Designing a minibinder against a bacterial sterol carrier family protein

The surface to be covered lies toward the C-terminal end of the target, a bacterial sterol carrier family protein or one domain of it. It is made of helical stretches, a short strand and the loops that join them. The binder is a 64-residue miniprotein with three helices.

Target sequence: MNEVIKTAIHALEEKLPNGFDGSVKFEIENEGSVIVNETGCSESSDEADCTLTADKETFQDIMSGDLNSTAAFMQGKLKVDGDMGMAMRLASILA

Starting binder: SEEEARELEQDFLEAIREMRKRGVPQEQIKQMRKIYREVEENGAGEATIRRVRRFFRKVLERLR

This is the structural model for those sequences.
Amino acid sequence: MNEVIKTAIHALEEKLPNGFDGSVKFEIENEGSVIVNETGCSESSDEADCTLTADKETFQDIMSGDLNSTAAFMQGKLKVDGDMGMAMRLASILA
Amino acid sequence: SEEEARELEQDFLEAIREMRKRGVPQEQIKQMRKIYREVEENGAGEATIRRVRRFFRKVLERLR
């Protein structure tokens, strides 16, 4: 498992200790993918109801609180595909 | 442009109307309003307006 992916999983588990009601895939460009769902967070390339795509620096900045995920989307640094309502719920939780 | 800003507002209001009609939770409506306010407050460029309009239209598609 890639160190970037391992760090992302750890950060997501801290933000979502009880998992997430839905399925969201985080595609970290050139590193891999992570899925959060009701059972928690794991490295996976499976389909999810919502896919968020960004480079590793953007994800790291979002998880550290240095970059708001809505701002990242507005700047074109974060792409959102699939269930937009799920994305909005996740953004509210991560804020 | 003023035309693009007007079209963005139309997309926003239509999306909000449909979200309310379908009983979408208030938290999601609140996030939609936050996105629209940030575009207005920041004097967003055309690329940002296009991204936000696409997002609003996709929300509408899922509700219809």
């Amino acid at each position: 498992m890639n160190e970037v992916i391992k760090t992302a999983i750890h950060a997501l588990e801290e933000k979502l200790p009880n998992g997430f009601d839905g399925s969201v895939k985080f595609e970290i460009e050139n590193e891999g993918s992570v899925i959060v769902n009701e059972t928690g967070c794991s490295e996976s390339s499976d389909e999810a109801d919502c896919t968020l795509t960004a480079d590793k620096e953007t994800f790291q900045d979002i998880m550290s609180g240095d970059l708001n995920s809505t701002a990242a989307f507005m700047q074109g640094k974060l792409k959102v595909d699939g269930d937009m309502g799920m994305a909005m719920r996740l953004a509210s939780i991560l804020a | 442009s003023e035309e693009e800003a007007r079209e963005l507002e139309q997309d926003f209001l239509e999306a909000i109307r449909e979200m309310r009609k379908r009983g979408v939770p208030q938290e999601q409506i609140k996030q939609m309003r936050k996105i629209y306010r940030e575009v207005e407050e920041n004097g967003a460029g055309e690329a940002t307006i296009r991204r936000v309009r696409r997002f609003f239209r996709k929300v509408l598609e899922r509700l219809r």

Every structure and binding effect described here is predicted by computation, not measured. Each step makes one or two replacements in the running best and is compared with it. The starting design, which has no reliably modelled position on the target, is the first running best.

What happens when the binder takes M32E in helix 2 and R62M in helix 3, where neither old residue has contacts that can be assigned? Computed binding goes down, and the start remains the running best. The variant cannot be placed reliably either, so contacts offer no explanation.

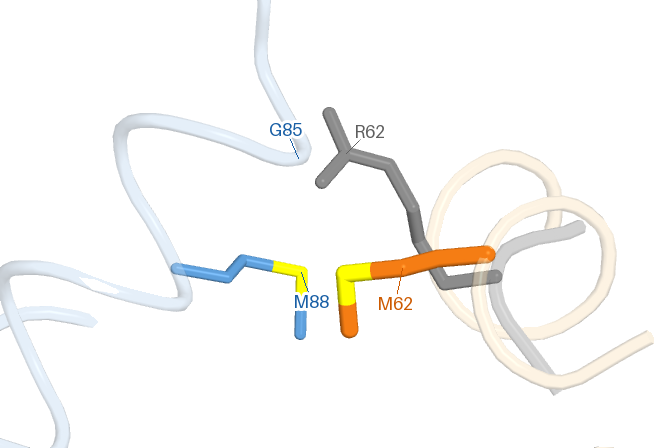
R62M near target G85 and M88, with the old binder laid onto the new pose, the old side chain gray, the new one orange and target residues blue. Dashes in these pictures mark polar contacts in a single prediction; only those that persist from model to model count as bonds in the text.

What about R62Q alone, at the same unplaced arginine? Predicted affinity increases greatly, and this becomes the running best. The binder now has a defined position, with Q62 resting against target M84 and hydrogen bonding to the backbone of G82 and M84. A glutamine amide can both donate and accept hydrogen bonds, which probably suits this stretch of backbone.

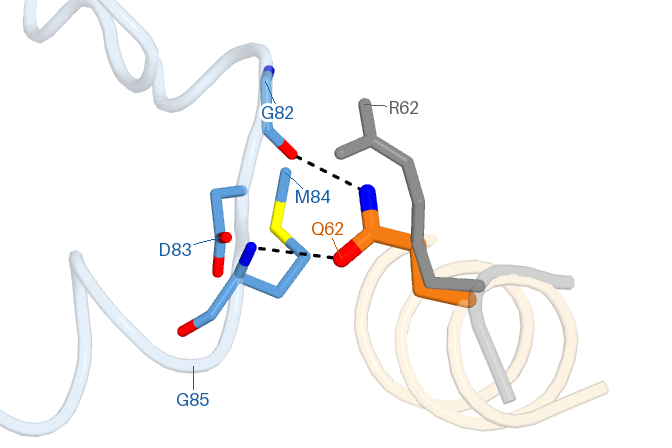
R62Q with target G82, D83, M84 and G85.

Binder Q28, in helix 2, lies against target G85 and M88. How does Q28L fare? Computed binding stays about level, and the replacement is not kept. Leucine touches target M88 and R89, apparently trading one contact for another of similar worth.

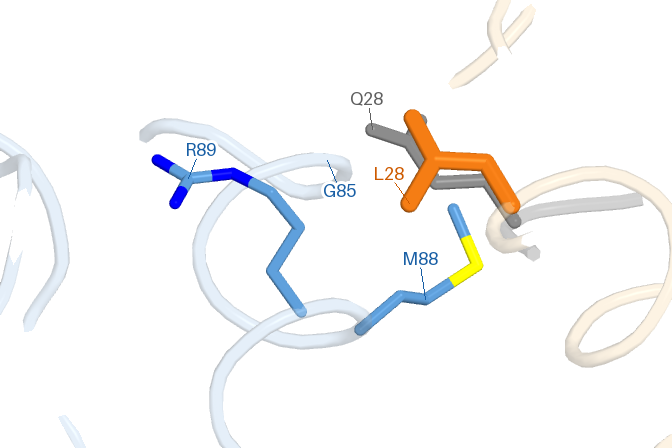
Q28L with target G85, M88 and R89.

In helix 3, binder K58 forms a salt bridge with target D81 and leans on M84. What does K58T do? It brings a large predicted loss, and the binder no longer has a dependable placement. Threonine is short and uncharged, so it likely supplies neither the pairing with D81 nor the reach to M84.

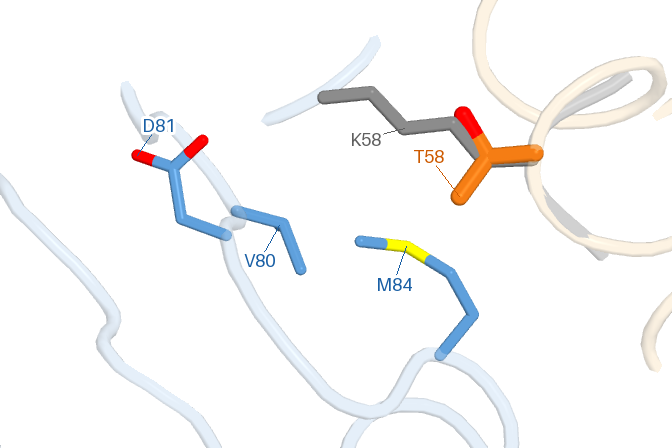
K58T laid onto the earlier design's pose, with target V80, D81 and M84.

What if binder Q28, still against target G85 and M88, takes a negative charge through Q28E? The result is a better predicted binder, and Q28E joins R62Q in the running best. Glutamate keeps both contacts and adds packing and a salt bridge with target R89, the likely source of the gain. Nearby, binder Q31 picks up target A91, while binder E27 loses a hydrogen bond to target S92.

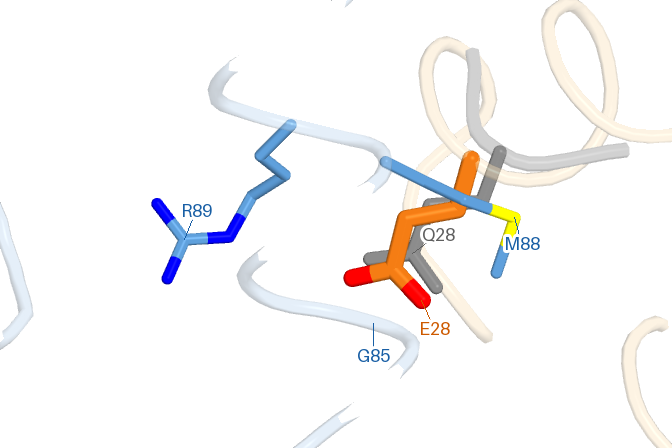
Q28E with target G85, M88 and R89.

Binder E28 now pairs with target R89, and binder F55 in helix 3 sits on target F73, M84 and M88. How do E28N and F55V do together? Computed binding goes down sharply, leaving no trustworthy model of the complex. Losing both a charge and a large ring is a plausible cause, but this step cannot divide the blame.

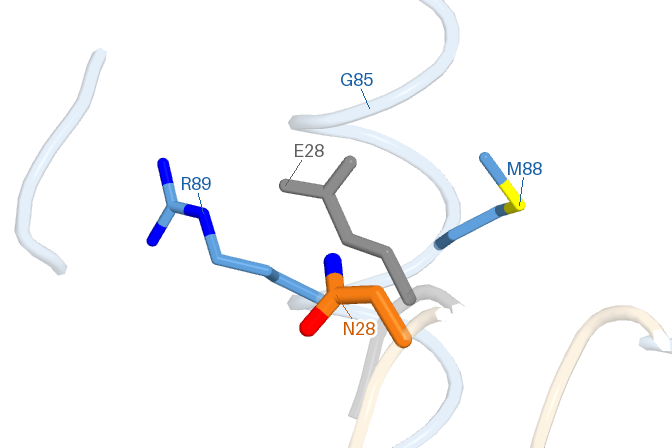
E28N laid onto the earlier design's pose, with target G85, M88 and R89.

What follows from V39P, where the binder's helix 2 valine touches target M74? It is expected to hurt badly, and the binder's position becomes uncertain. Proline lacks the backbone hydrogen that a helix uses for bonding, so it may distort helix 2.

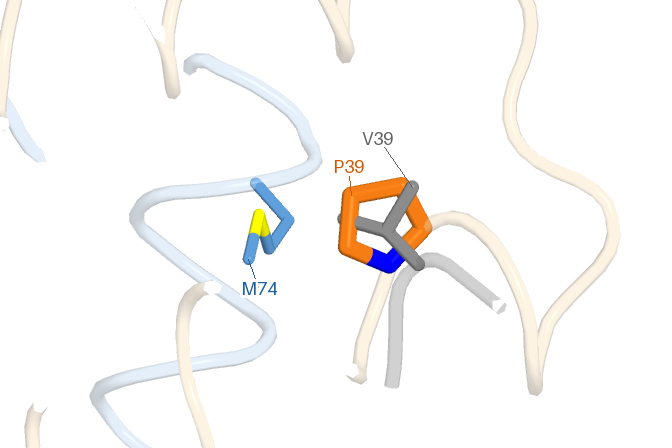
V39P with target M74.

Binder K34, in helix 2, only grazes target N68 and T70. What does reversing its charge with K34E do? Predicted affinity hardly moves, and lysine stays. The glutamate makes no lasting contact with the target, which suggests that charge matters little at this edge.

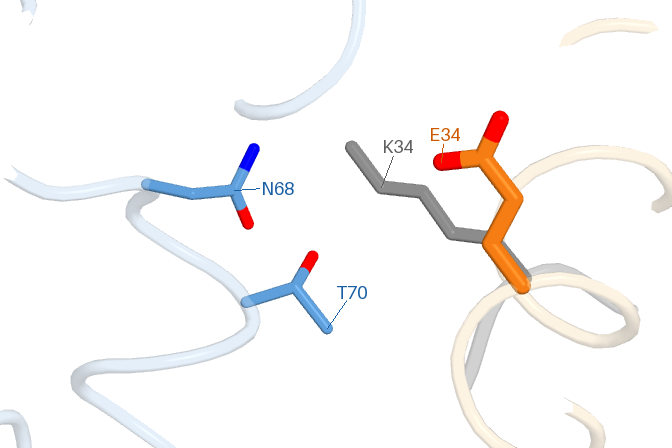
K34E with target N68 and T70.

Next door, binder I35 lightly brushes target T70 and M74. How does I35D turn out? It gives a far poorer predicted binder with no settled placement. Aspartate is costly to remove from water and is weak in helices, and either trait could count against it beside the target's methionine.

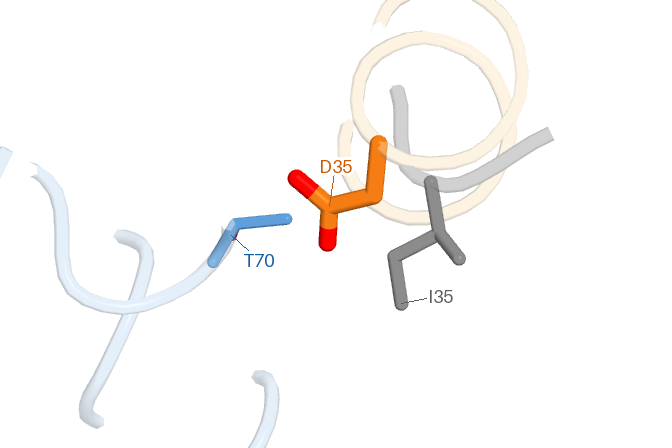
I35D laid onto the earlier design's pose, with target T70.

And I35L, at the same isoleucine that brushes target T70 and M74? Computed binding is essentially unchanged, so the running best keeps isoleucine. Leucine fits more closely against target T70, F73 and M74. The site seems to accept a nonpolar side chain, though the closer fit alone brings no clear benefit.

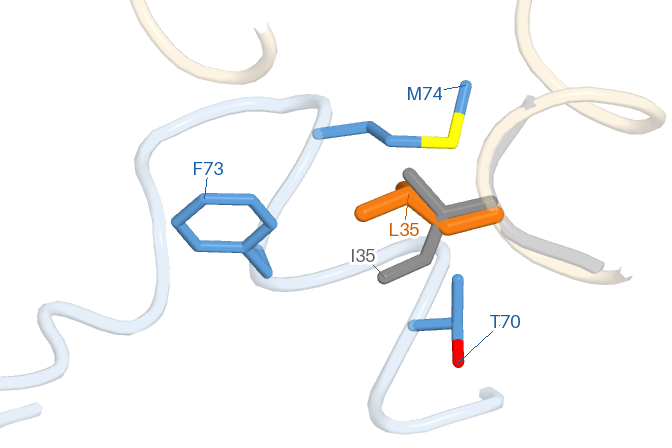
I35L with target T70, F73 and M74.

Binder V39 touches target M74, and binder V59 in helix 3 touches target M84. What comes of V39P with V59Y? Predicted affinity decreases steeply. Proline still meets M74, tyrosine spreads over target M84, G85 and M88, and binder I35 gains packing with M74 and M88, while binder E28 loses M88. The added contacts do not explain the result. Proline alone was enough for a large predicted loss, so tyrosine's own effect is unknown.

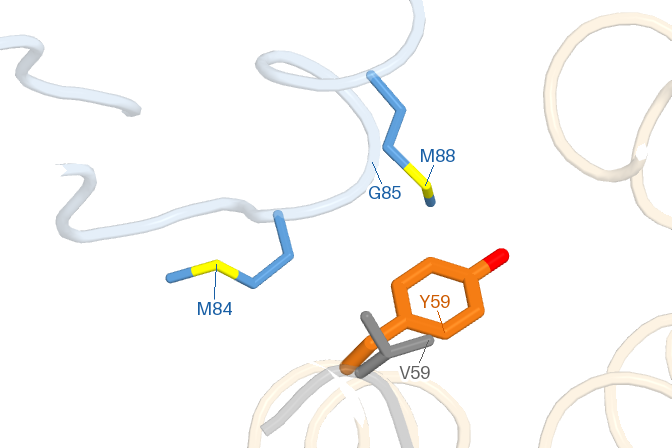
V59Y with target M84, G85 and M88.

What is the effect of G43E, at a binder loop glycine with no regular target contact? There is neither a clear predicted gain nor a loss, and glycine stays. Glutamate also remains out of contact, which probably explains the indifference, although binder Q31 loses its touch on target S92.

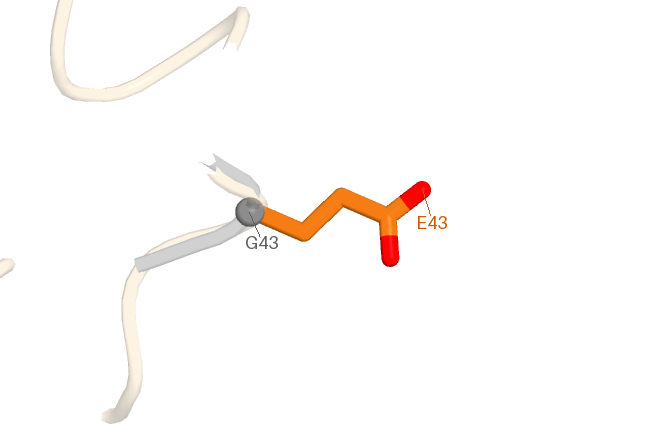
G43E, with no target residue close enough to be drawn.

Binder E28 lies on target G85 and M88 and forms a salt bridge with R89. How does E28Y compare? Computed binding goes far down. Tyrosine touches G85 and R89 and hydrogen bonds to R89, but the salt bridge and the M88 contact are gone, and binder Q31 leaves target A91. Binder K58 gains a salt bridge with target D81, yet neither that nor the hydrogen bond appears to compensate.

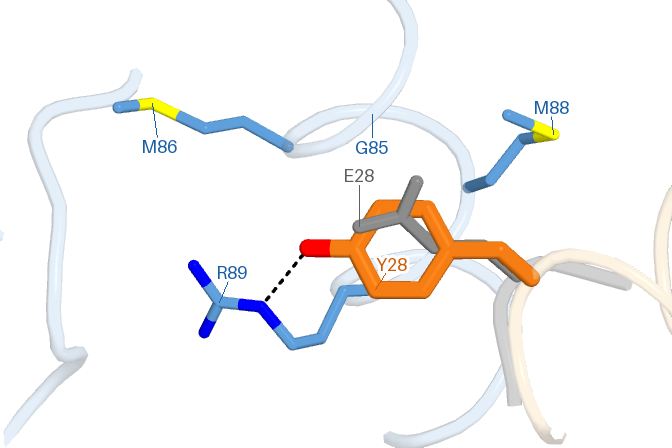
E28Y with target G85, M86, M88 and R89.

Binder E38 in helix 2 rests on target M74, while binder Q62 bonds to the backbone of target G82 and M84. What happens with E38W and Q62Y? The pair is expected to hurt severely, and the complex can no longer be modelled with confidence. Loss of the glutamine's hydrogen bonds is a reasonable suspect, but the bulky tryptophan may contribute too.

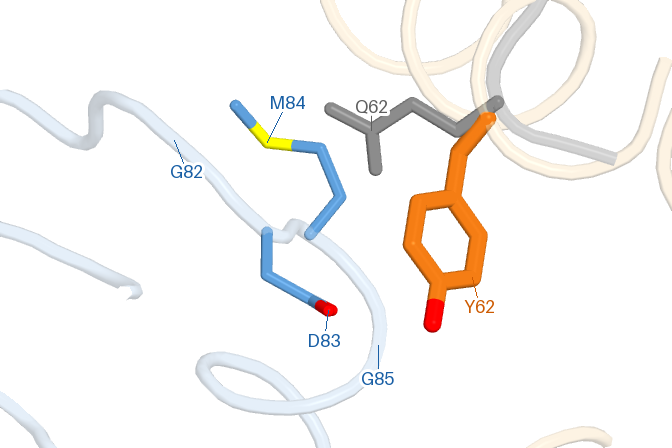
Q62Y laid onto the earlier design's pose, with target G82, D83, M84 and G85.

What does E28V do in place of the glutamate that meets target G85, M88 and R89? It makes a poorer predicted binder. Valine touches M88 and R89 but cannot form a salt bridge. Glutamine, leucine and tyrosine also fall short of glutamate, so the negative charge is probably what sets it apart.

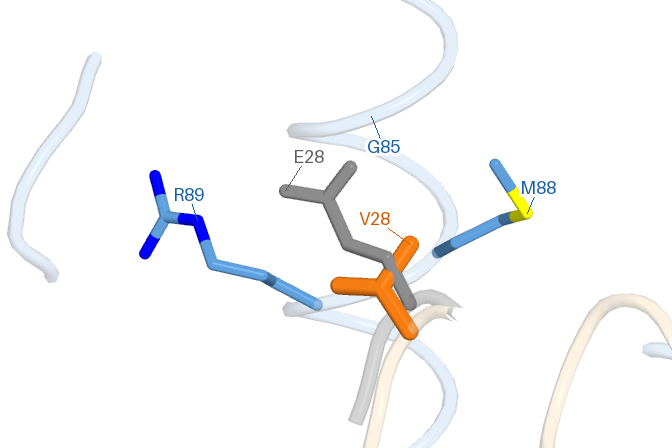
E28V with target G85, M88 and R89.

Binder Q31, in helix 2, hydrogen bonds to target T70 and contacts M88, A91 and S92. How does Q31R fare? The predicted loss is large. Arginine keeps all of these except S92, so the contacts hardly account for the size of the drop. Its length or its positive charge may suit this spot poorly.

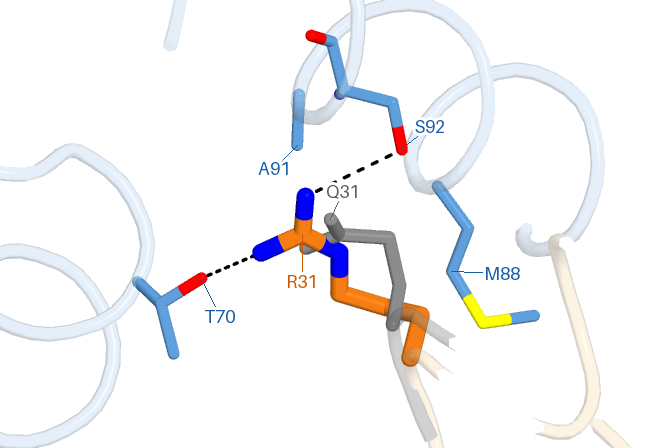
Q31R with target T70, M88, A91 and S92.

From helix 3, binder R51 hydrogen bonds to the backbone of target M74 and lies against G76. What about R51N? Predicted affinity decreases. Asparagine instead touches target F73 and bonds to its backbone, and is presumably too short to reproduce the arginine's hold on M74 and G76.

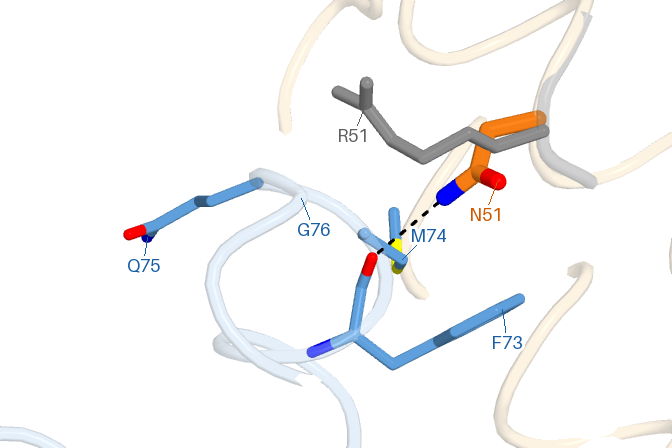
R51N with target F73, M74, Q75 and G76.

What does F55V do by itself, where the binder's ring covers target F73, M84 and M88? Computed binding goes down a long way. Valine keeps F73 and M84 but misses M88, and binder Q31 loses target A91. The smaller side chain likely leaves this nonpolar patch underfilled, which could also account for the earlier result with E28N.

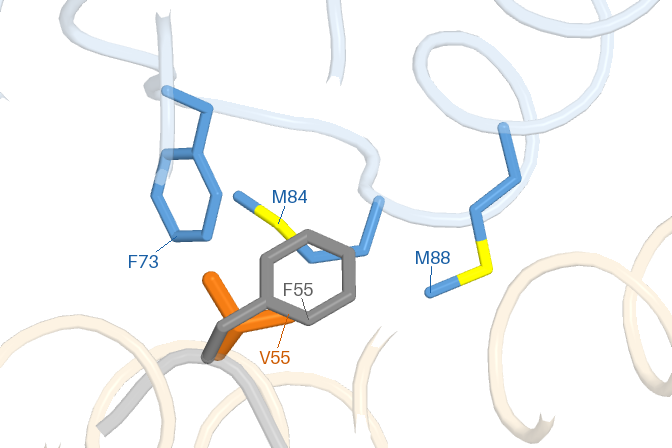
F55V with target F73, M84 and M88.

Binder Q31 bonds to target T70 and contacts M88, A91 and S92, while binder I35 skims T70 and M74. How do Q31V and I35L do together? They bring a predicted gain, and both enter the running best. V31 touches only target M88, and L35 settles against T70, F73 and M74. Elsewhere, binder M19 in helix 1 reaches target M88, and binder K34 closes on T70. Since I35L alone changed little, Q31V seems to make the difference, at least alongside leucine, perhaps because a compact nonpolar side chain lets the surfaces fit more closely.

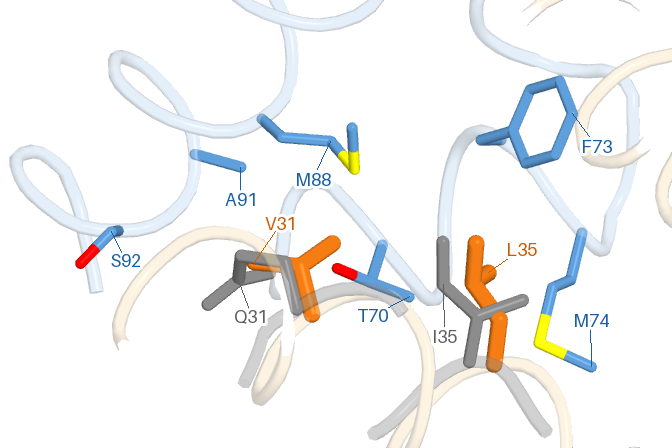
Q31V and I35L with target T70, F73, M74, M88, A91 and S92.

The best design overall carries Q28E, Q31V, I35L and R62Q. It is a far better predicted binder than the start, and its interface is modelled with confidence.

Final binder: SEEEARELEQDFLEAIREMRKRGVPQEEIKVMRKLYREVEENGAGEATIRRVRRFFRKVLEQLR

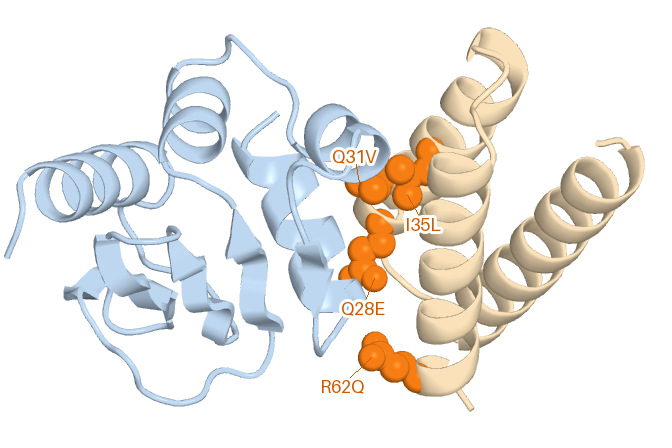
The whole final complex, with the target pale blue, the binder pale orange and the side chains that differ from the start as orange spheres.

What, then, does this target want from a binder? The predictions favor nonpolar cover for target F73, M74, M84 and M88, supplied mainly by binder helices 2 and 3. That means a large ring at binder position 55, and a compact valine at 31 together with leucine at 35. Binder M19, M32, V39 and V59 complete this modelled surface, though the steps say little about the best side chain for each.

Around that patch, the predictions favor particular polar partners: glutamine at binder position 62 for the backbone of target G82 and M84, and glutamate at 28 for target R89. They also favor keeping the long side chains of binder R51, which reaches the backbone of target M74, and binder K58, which lies on target M84 and in some models pairs with D81.

They disfavor proline at binder position 39, aspartate at 35, arginine at 31, giving up the charge at 28, and the shorter side chains tried at 51, 55 and 58. Glutamate at 34 or 43 makes little difference to computed binding.